Designing an antibody Fv against a Rikenellaceae Zn-ribbon protein

The target is a Zn-ribbon-containing, possibly RNA-binding protein from Rikenellaceae; the sequence here may be one domain of it. The site spans two largely helical stretches that mix hydrophobic, polar and charged side chains.

Target sequence: MLMGDLLEEFFKRPYIAAKVAEGKLPDTWREIVGDRAADVTTELRLEKHILYVRIQSSVLRSELFYQREALKEEINRRSGVRLVNAVIIR

Starting design: VH: QVQLVQSGAEVKKPGASVKVSCKAFGYISTLSSMHWVRQAPGQGLEWVGWILIGPGVTKYAQKFQGRVTMTRDTSISTAYMELSRLRSDDTAVYYCARTNILAALGEDGVWGQGTMVTVSS VL: DIQMTQSPSSVSASVGDRVTIACRASQDIDNDLNWYQQRPGKAPQLLIYAASYLKSGVPSRFSGSGSGTDFTLTINSLQPEDFATYYCQQVDDYPLTFGGGTKLEIK

Predicted structure:
Amino acid sequence: MLMGDLLEEFFKRPYIAAKVAEGKLPDTWREIVGDRAADVTTELRLEKHILYVRIQSSVLRSELFYQREALKEEINRRSGVRLVNAVIIR
Amino acid sequence: QVQLVQSGAEVKKPGASVKVSCKAFGYISTLSSMHWVRQAPGQGLEWVGWILIGPGVTKYAQKFQGRVTMTRDTSISTAYMELSRLRSDDTAVYYCARTNILAALGEDGVWGQGTMVTVSS
Amino acid sequence: DIQMTQSPSSVSASVGDRVTIACRASQDIDNDLNWYQQRPGKAPQLLIYAASYLKSGVPSRFSGSGSGTDFTLTINSLQPEDFATYYCQQVDDYPLTFGGGTKLEIK
Repeated sequence: MLMGDLLEEFFKRPYIAAKVAEGKLPDTWREIVGDRAADVTTELRLEKHILYVRIQSSVLRSELFYQREALKEEINRRSGVRLVNAVIIR
Repeated sequence: QVQLVQSGAEVKKPGASVKVSCKAFGYISTLSSMHWVRQAPGQGLEWVGWILIGPGVTKYAQKFQGRVTMTRDTSISTAYMELSRLRSDDTAVYYCARTNILAALGEDGVWGQGTMVTVSS
Repeated sequence: DIQMTQSPSSVSASVGDRVTIACRASQDIDNDLNWYQQRPGKAPQLLIYAASYLKSGVPSRFSGSGSGTDFTLTINSLQPEDFATYYCQQVDDYPLTFGGGTKLEIK
């Protein structure tokens, strides 16, 4: 195995982990916010490390809006990678 | 499991202030909210407000706006509710209750034991 | 403020009976309604959230139904531990108001 092969495999690990984490995002979201909030989440879209969230409940939207930083931190912690840089609640 | 332990009963005179504490034992995430609910003797439950543990943002029922202040100290896992300009109809048991997200009060089965505040001359 | 009206204010029943408690909201609250049980001298405990979902560990003899403005809590085959006061609470808009309560008494 060449040194270049070892370096390529090393760099693939973060990419693969990010793809796995992105695929699990709906499950991660439900674990963090609970079933009720997840059930009224009508959009959960990750684009360029920005997570766009649409919530059908005004009370839940208000609480989640003020929790944007905590949500980002918890998503990244459970994902094991820096998946999200910002959360937009609408 | 999280447990919430509140400060002891208080007797106050009209016009004074009271500050009730609610200390959490066990894990408290930054996504937690702490609600305060009161119950006058022989009466129903009344929502006072909440504080979001992470950002420290508060929301109060309109009737308490200007008299209530909710704070927290994350270093000792404690939330506080202070009620000022007390009057006799503020006599009640004050409960704290935690939720992870505003789905339901005490969704994790976590309510404090209550703090009796008596306001009398 | 959204007003929550519970009826009846009290009910007397025997062990084994079926009891239904009503809660009416002053405006459409979708299914954003919780039910709580409070035993004398104790903090309230959540029974049902989102109108019809039982909290983990709550006996299946409890059930909730309704949406919009009219909601019911039903207790089938009452047990001795079910004699308590029951509250509904809307979580649709601030302030998060409770109903006036329904006291369930033995006899």

Binder residues carry H: for the heavy chain or L: for the light chain, and target residues have no prefix. Numbering runs sequentially along each chain. All structures and outcomes are computed predictions, not laboratory measurements.

1. Does changing T to D at position H:30, L to N at H:31 and D to T at L:93 enhance binding? H:L31 lies against Q67, A70, L71 and E74, its backbone hydrogen-bonding to Q67. H:T30 grazes Q67 and A70, and L:D93 grazes V59. Prediction: No, it greatly reduces binding. No reliable pose emerges. Losing leucine's hydrophobic packing is a plausible cause, but the three changes cannot be separated.

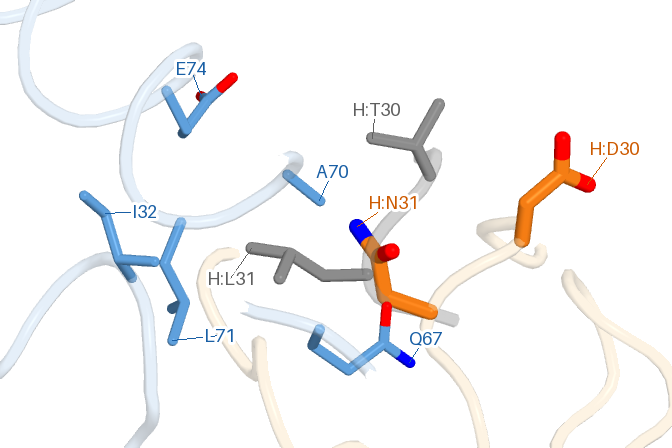
L to N at H:31 and T to D at H:30 near Q67, A70 and L71, with old side chains gray, new ones orange and target residues blue. These views use one predicted model apiece and draw its polar contacts as dashes; the text follows the consensus of the predictions, so the two can differ.

2. Is the design with A to S at position H:103 worse at binding than the best design so far? This CDR-H3 alanine only brushes L60. Prediction: No, it is about equivalent. Serine brushes R36, H:L102 trades its E63 contacts for R36 and A37, and L:Y49 meets R36. Gains and losses seem to cancel, and alanine stays.

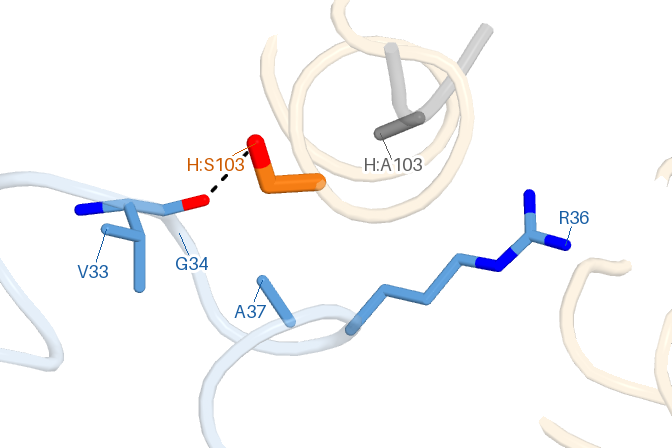
A to S at H:103 near V33, R36 and A37.

3. What does P to W at position H:55 do to binding? This CDR-H2 proline lightly touches Y66 and Q67. Prediction: It severely impairs binding. The binder cannot be placed with confidence. Tryptophan may be too bulky, or the loop may depend on proline's rigidity.

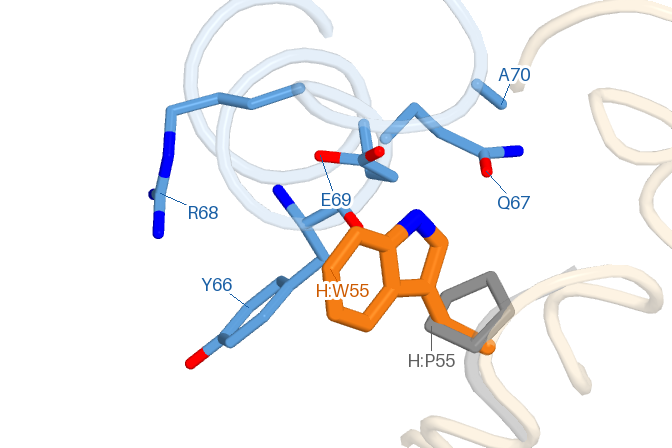
P to W at H:55, overlaid on the earlier pose, near Y66 and Q67.

4. How does D to N at position L:32 alter recognition of the target? This CDR-L1 aspartate forms a salt bridge with R36. Prediction: Recognition is essentially unchanged. Asparagine rests against S57, while L:Y49 meets R36 and hydrogen-bonds to D39, perhaps offsetting the lost bridge. The change is not kept.

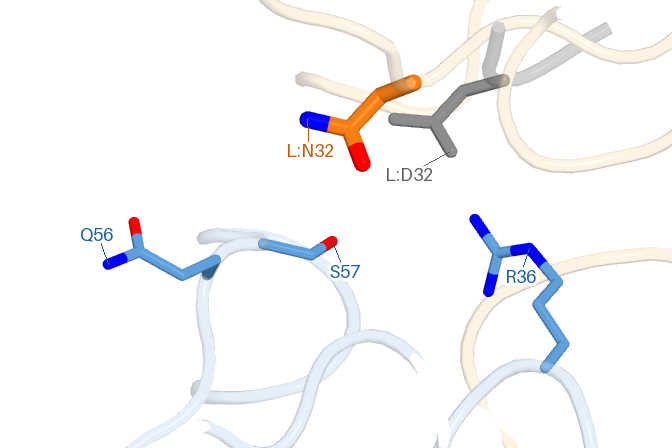
D to N at L:32 near R36 and S57.

5. Does L to H at position H:52 enhance binding? This CDR-H2 leucine nestles against E63, Y66 and Q67. Prediction: No, it reduces binding. The pose is uncertain, but a flat, polar ring probably suits the surface around Y66 less well than leucine does.

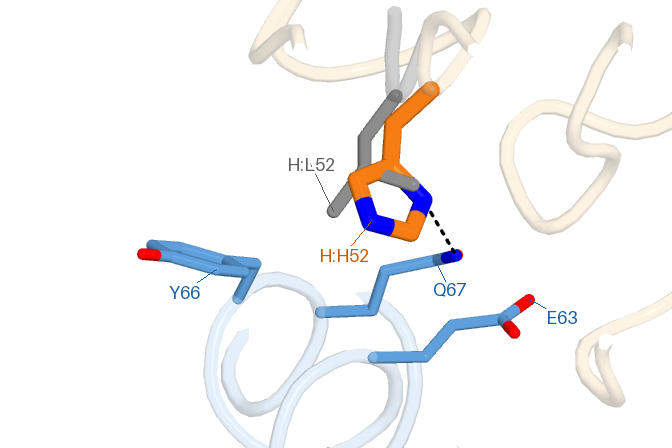
L to H at H:52 near E63, Y66 and Q67.

6. Is the design with N to Y at position H:100 worse at binding than the best design so far? This CDR-H3 asparagine just reaches E63. Prediction: No, it is about equivalent. Tyrosine only skims I32, while H:L102 exchanges packing against E63 for A37 and L60. The larger ring apparently finds little to grip, and asparagine stays.

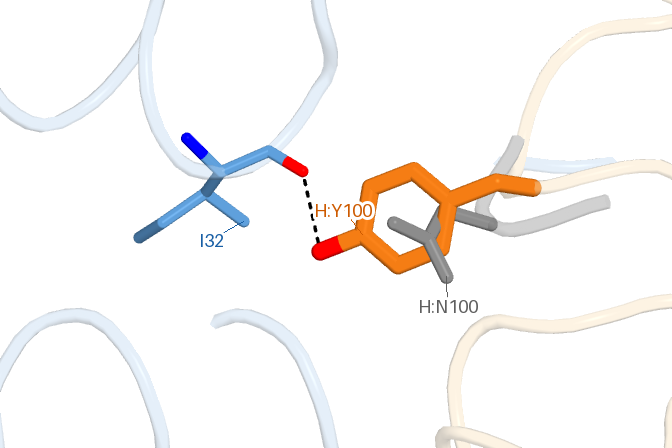
N to Y at H:100 near I32.

7. What does L to N at position H:52 do to binding? This is again the leucine against E63, Y66 and Q67. Prediction: It impairs binding. No dependable pose results. With histidine and asparagine both falling short, the position likely needs hydrophobic packing.

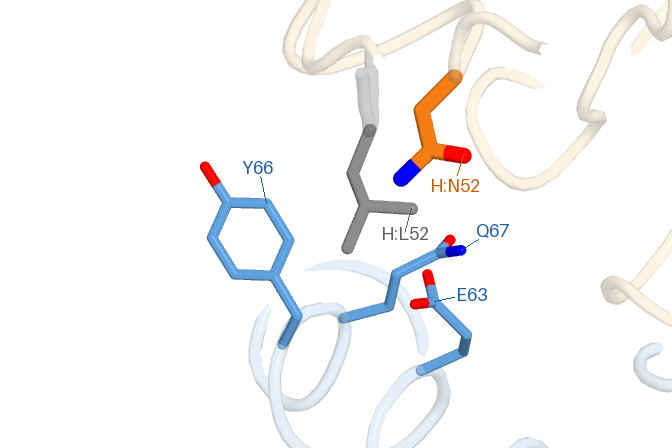
L to N at H:52 near E63, Y66 and Q67.

8. How does Y to F at position L:94 alter recognition? This CDR-L3 tyrosine leans on V59. Prediction: Recognition is much the same. Phenylalanine still covers V59, suggesting that the ring matters more than the hydroxyl. Elsewhere H:L31 loses touch with L71. Tyrosine stays.

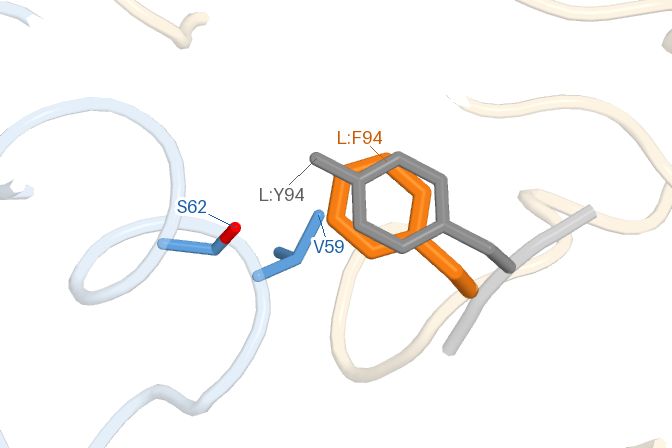
Y to F at L:94 near V59 and S62.

9. Does changing L to V at position H:52, P to M at H:55 and D to Y at L:32 enhance binding? The leucine contacts E63, Y66 and Q67, the proline grazes the last two, and the aspartate pairs with R36. Prediction: No, it sharply reduces binding. The binder has no convincing placement. A shorter hydrophobic side chain, a looser loop and a missing salt bridge could each contribute.

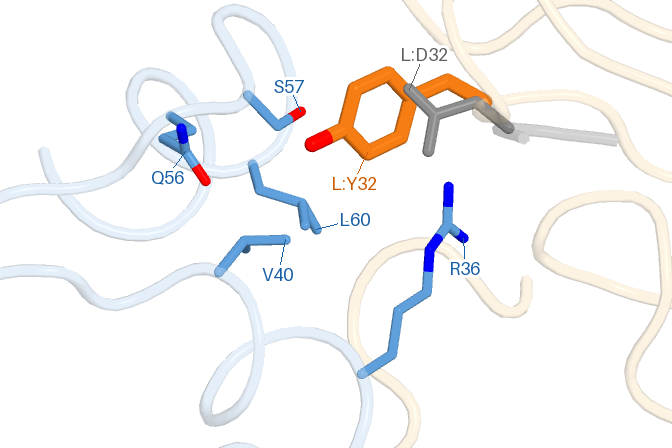
D to Y at L:32 near R36, S57 and L60.

10. Is the design with I to H at position H:101 worse at binding than the best design so far, still the starting one? This CDR-H3 isoleucine sits against V33 and L64. Prediction: No, it is better. Histidine contacts V33 and G34 and hydrogen-bonds to the backbone of E31. H:L102 gains L64 but loses its backbone hydrogen bond to E63. A ring that can both pack and donate a hydrogen bond probably suits this helix end, where backbone carbonyls tend to be exposed. The change is carried forward.

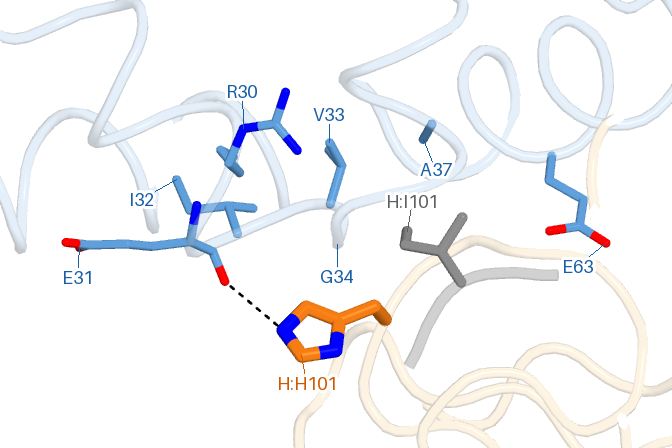
I to H at H:101 near E31, V33 and G34.

11. What does changing H to Y at position H:101, E to R at H:107 and L to W at L:96 do to binding? H:H101 engages E31, V33 and G34, H:E107 hydrogen-bonds to the backbone of R36, and L:L96 touches V59. Prediction: It severely impairs binding. No trustworthy pose remains. The larger rings may crowd the interface, and arginine may repel R36, but no single change can be blamed.

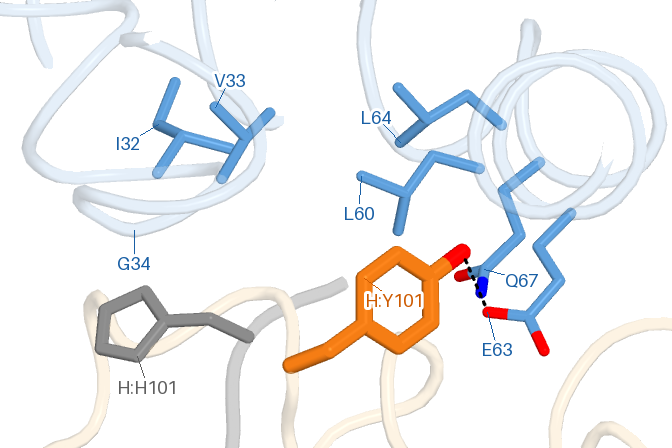
H to Y at H:101 near V33, G34 and E63.

12. How does H to L at position H:101 alter recognition? The histidine lies against V33 and G34 and bonds to the E31 backbone. Prediction: Recognition worsens. Leucine settles against E63 instead, H:L102 loses that residue, and H:E107 loses its bond to the R36 backbone. Since leucine and isoleucine both trail histidine, hydrophobicity alone seems to offer less here.

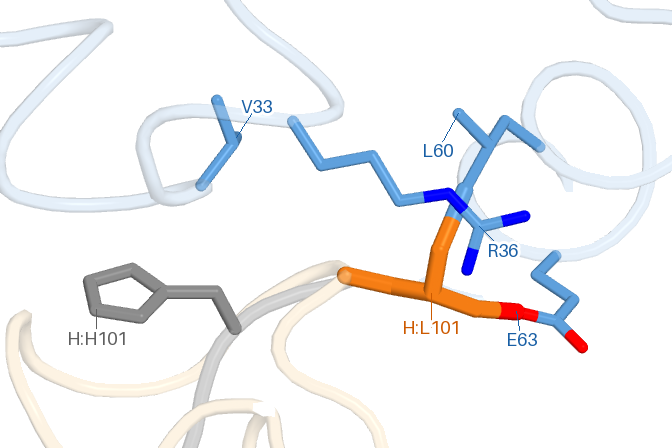
H to L at H:101, with the old binder overlaid on the new pose, near V33, R36 and E63.

13. Does V to D at position L:91 enhance binding? This CDR-L3 valine rests against R36. Prediction: No, binding is essentially unaltered. Aspartate forms a salt bridge with R36, L:Y49 meets D35, and L:Y94 hydrogen-bonds to E63. The cost of stripping water from the new charge may cancel these gains. Valine stays.

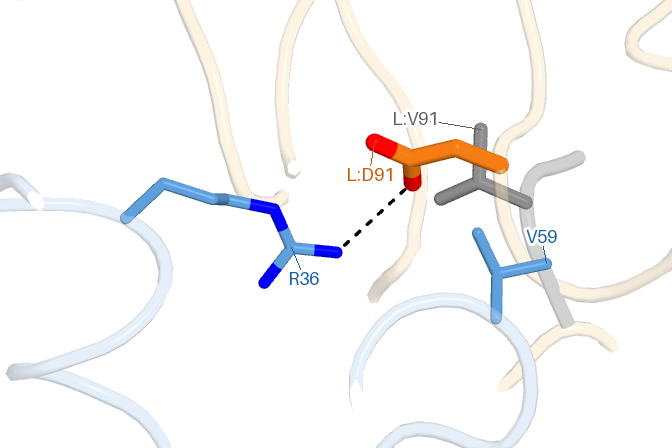
V to D at L:91 near R36 and V59.

14. Is the design with T to S at position H:30, Y to N at L:53 and L to D at L:96 worse at binding than the best design so far? H:T30 brushes Q67, L:Y53 brushes D39, and L:L96 presses against V59. Prediction: Yes, it is worse. Serine and asparagine keep the light contacts, but aspartate finds no stable partner, and H:H101 loses its packing with V33 and G34. Putting a charge beside hydrophobic V59 is the likeliest cause, though it is not tested alone.

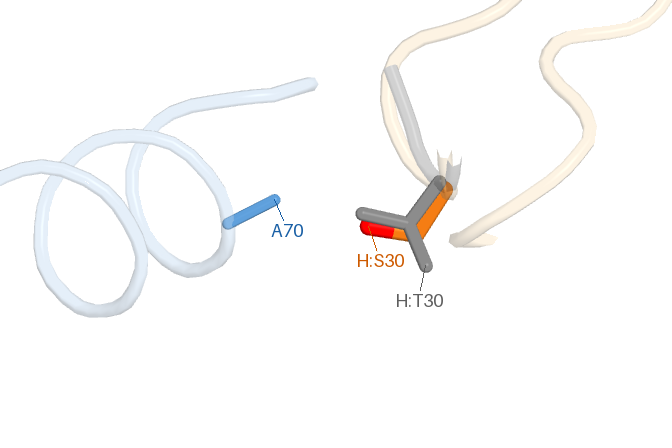
T to S at H:30 near A70.

15. What does changing L to P at position H:102, A to S at H:103 and N to D at L:31 do to binding? In the best design so far, H:L102 contacts V33, E63 and L64, H:A103 grazes E63, and L:N31 has no lasting contact. Prediction: It greatly enhances binding. Proline keeps leucine's partners, serine skims L60 and E63, and aspartate just reaches R36. Such similar contacts do not explain the gain. Proline may stiffen CDR-H3 in a useful shape, and aspartate may attract R36. The serine made little difference alone in design 2, but its share here is unknown. All three changes are carried forward.

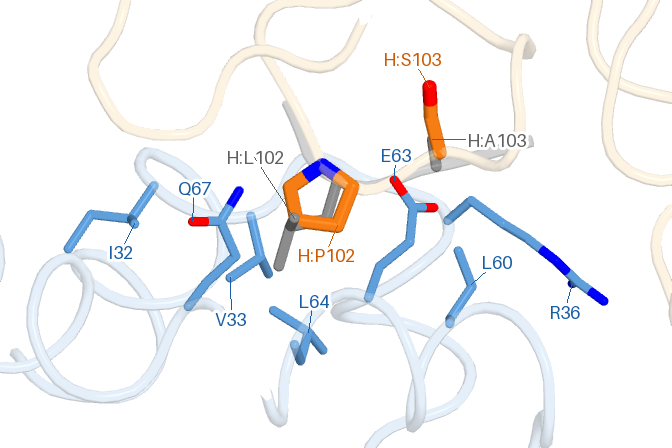
L to P at H:102 and A to S at H:103 near V33, L60, E63 and L64.

16. How does V to L at position H:57 alter recognition? This CDR-H2 valine sits against Y66. Prediction: Recognition worsens greatly. Leucine still touches Y66, but H:L52 loses Y66 and H:W50 loses E63. The longer side chain may push its neighbors away from the helix.

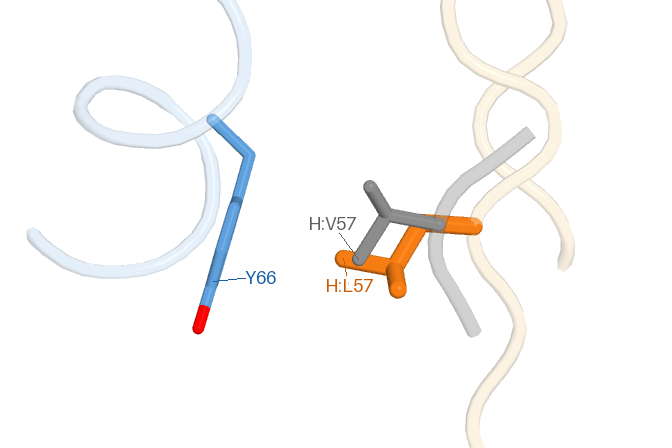
V to L at H:57 near Y66.

17. Does P to E at position H:102 enhance binding? The proline fits against V33, E63 and L64. Prediction: No, it greatly reduces binding. The pose is unresolved. Glutamate probably repels E63, suits the hydrophobic V33 and L64 poorly, and frees a loop that proline restrains.

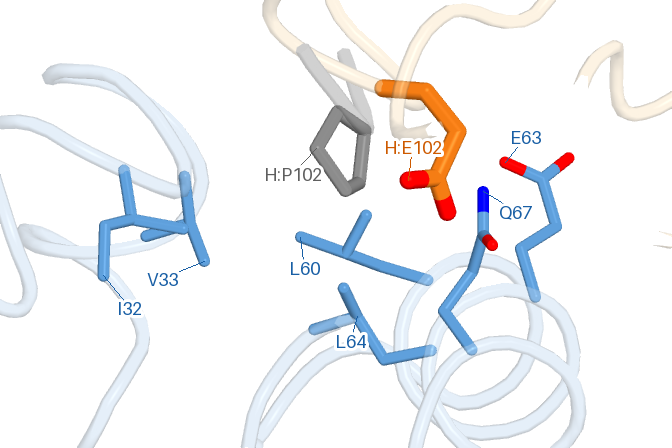
P to E at H:102 near V33, E63 and L64.

The best overall is design 15, which combines I to H at H:101, L to P at H:102, A to S at H:103 and N to D at L:31. It is predicted to bind far better than the start, with moderate confidence in its interface.

Final design: VH: QVQLVQSGAEVKKPGASVKVSCKAFGYISTLSSMHWVRQAPGQGLEWVGWILIGPGVTKYAQKFQGRVTMTRDTSISTAYMELSRLRSDDTAVYYCARTNHPSALGEDGVWGQGTMVTVSS VL: DIQMTQSPSSVSASVGDRVTIACRASQDIDDDLNWYQQRPGKAPQLLIYAASYLKSGVPSRFSGSGSGTDFTLTINSLQPEDFATYYCQQVDDYPLTFGGGTKLEIK

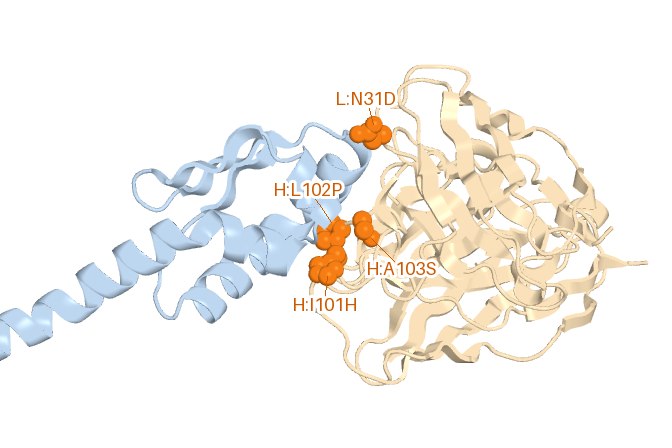
The whole final complex, with the target pale blue, the binder pale orange and side chains that differ from the start as orange spheres.

At the center of the site, the predictions favor histidine at H:101 against V33 and G34, and proline at H:102 against V33, E63 and L64, the latter in combination with H:S103 and L:D31. Along the helix from E63 to L71, they favor closely fitted hydrophobic side chains: H:L31, H:W50, H:L52 and H:V57. V59 is covered by L:L96 and an aromatic ring at L:94. Acidic residues gather around R36, with L:D32 forming a salt bridge and H:E107 bonding to the backbone of D35 and R36, although removing or adding a single salt bridge makes little predicted difference.

The predictions argue against polar residues at H:52, extra bulk at H:55 or H:57, leucine at H:101 and negative charge at H:102. Less certainly, because these came with other changes, they also disfavor a polar residue at H:31 and a charged or bulkier one at L:96.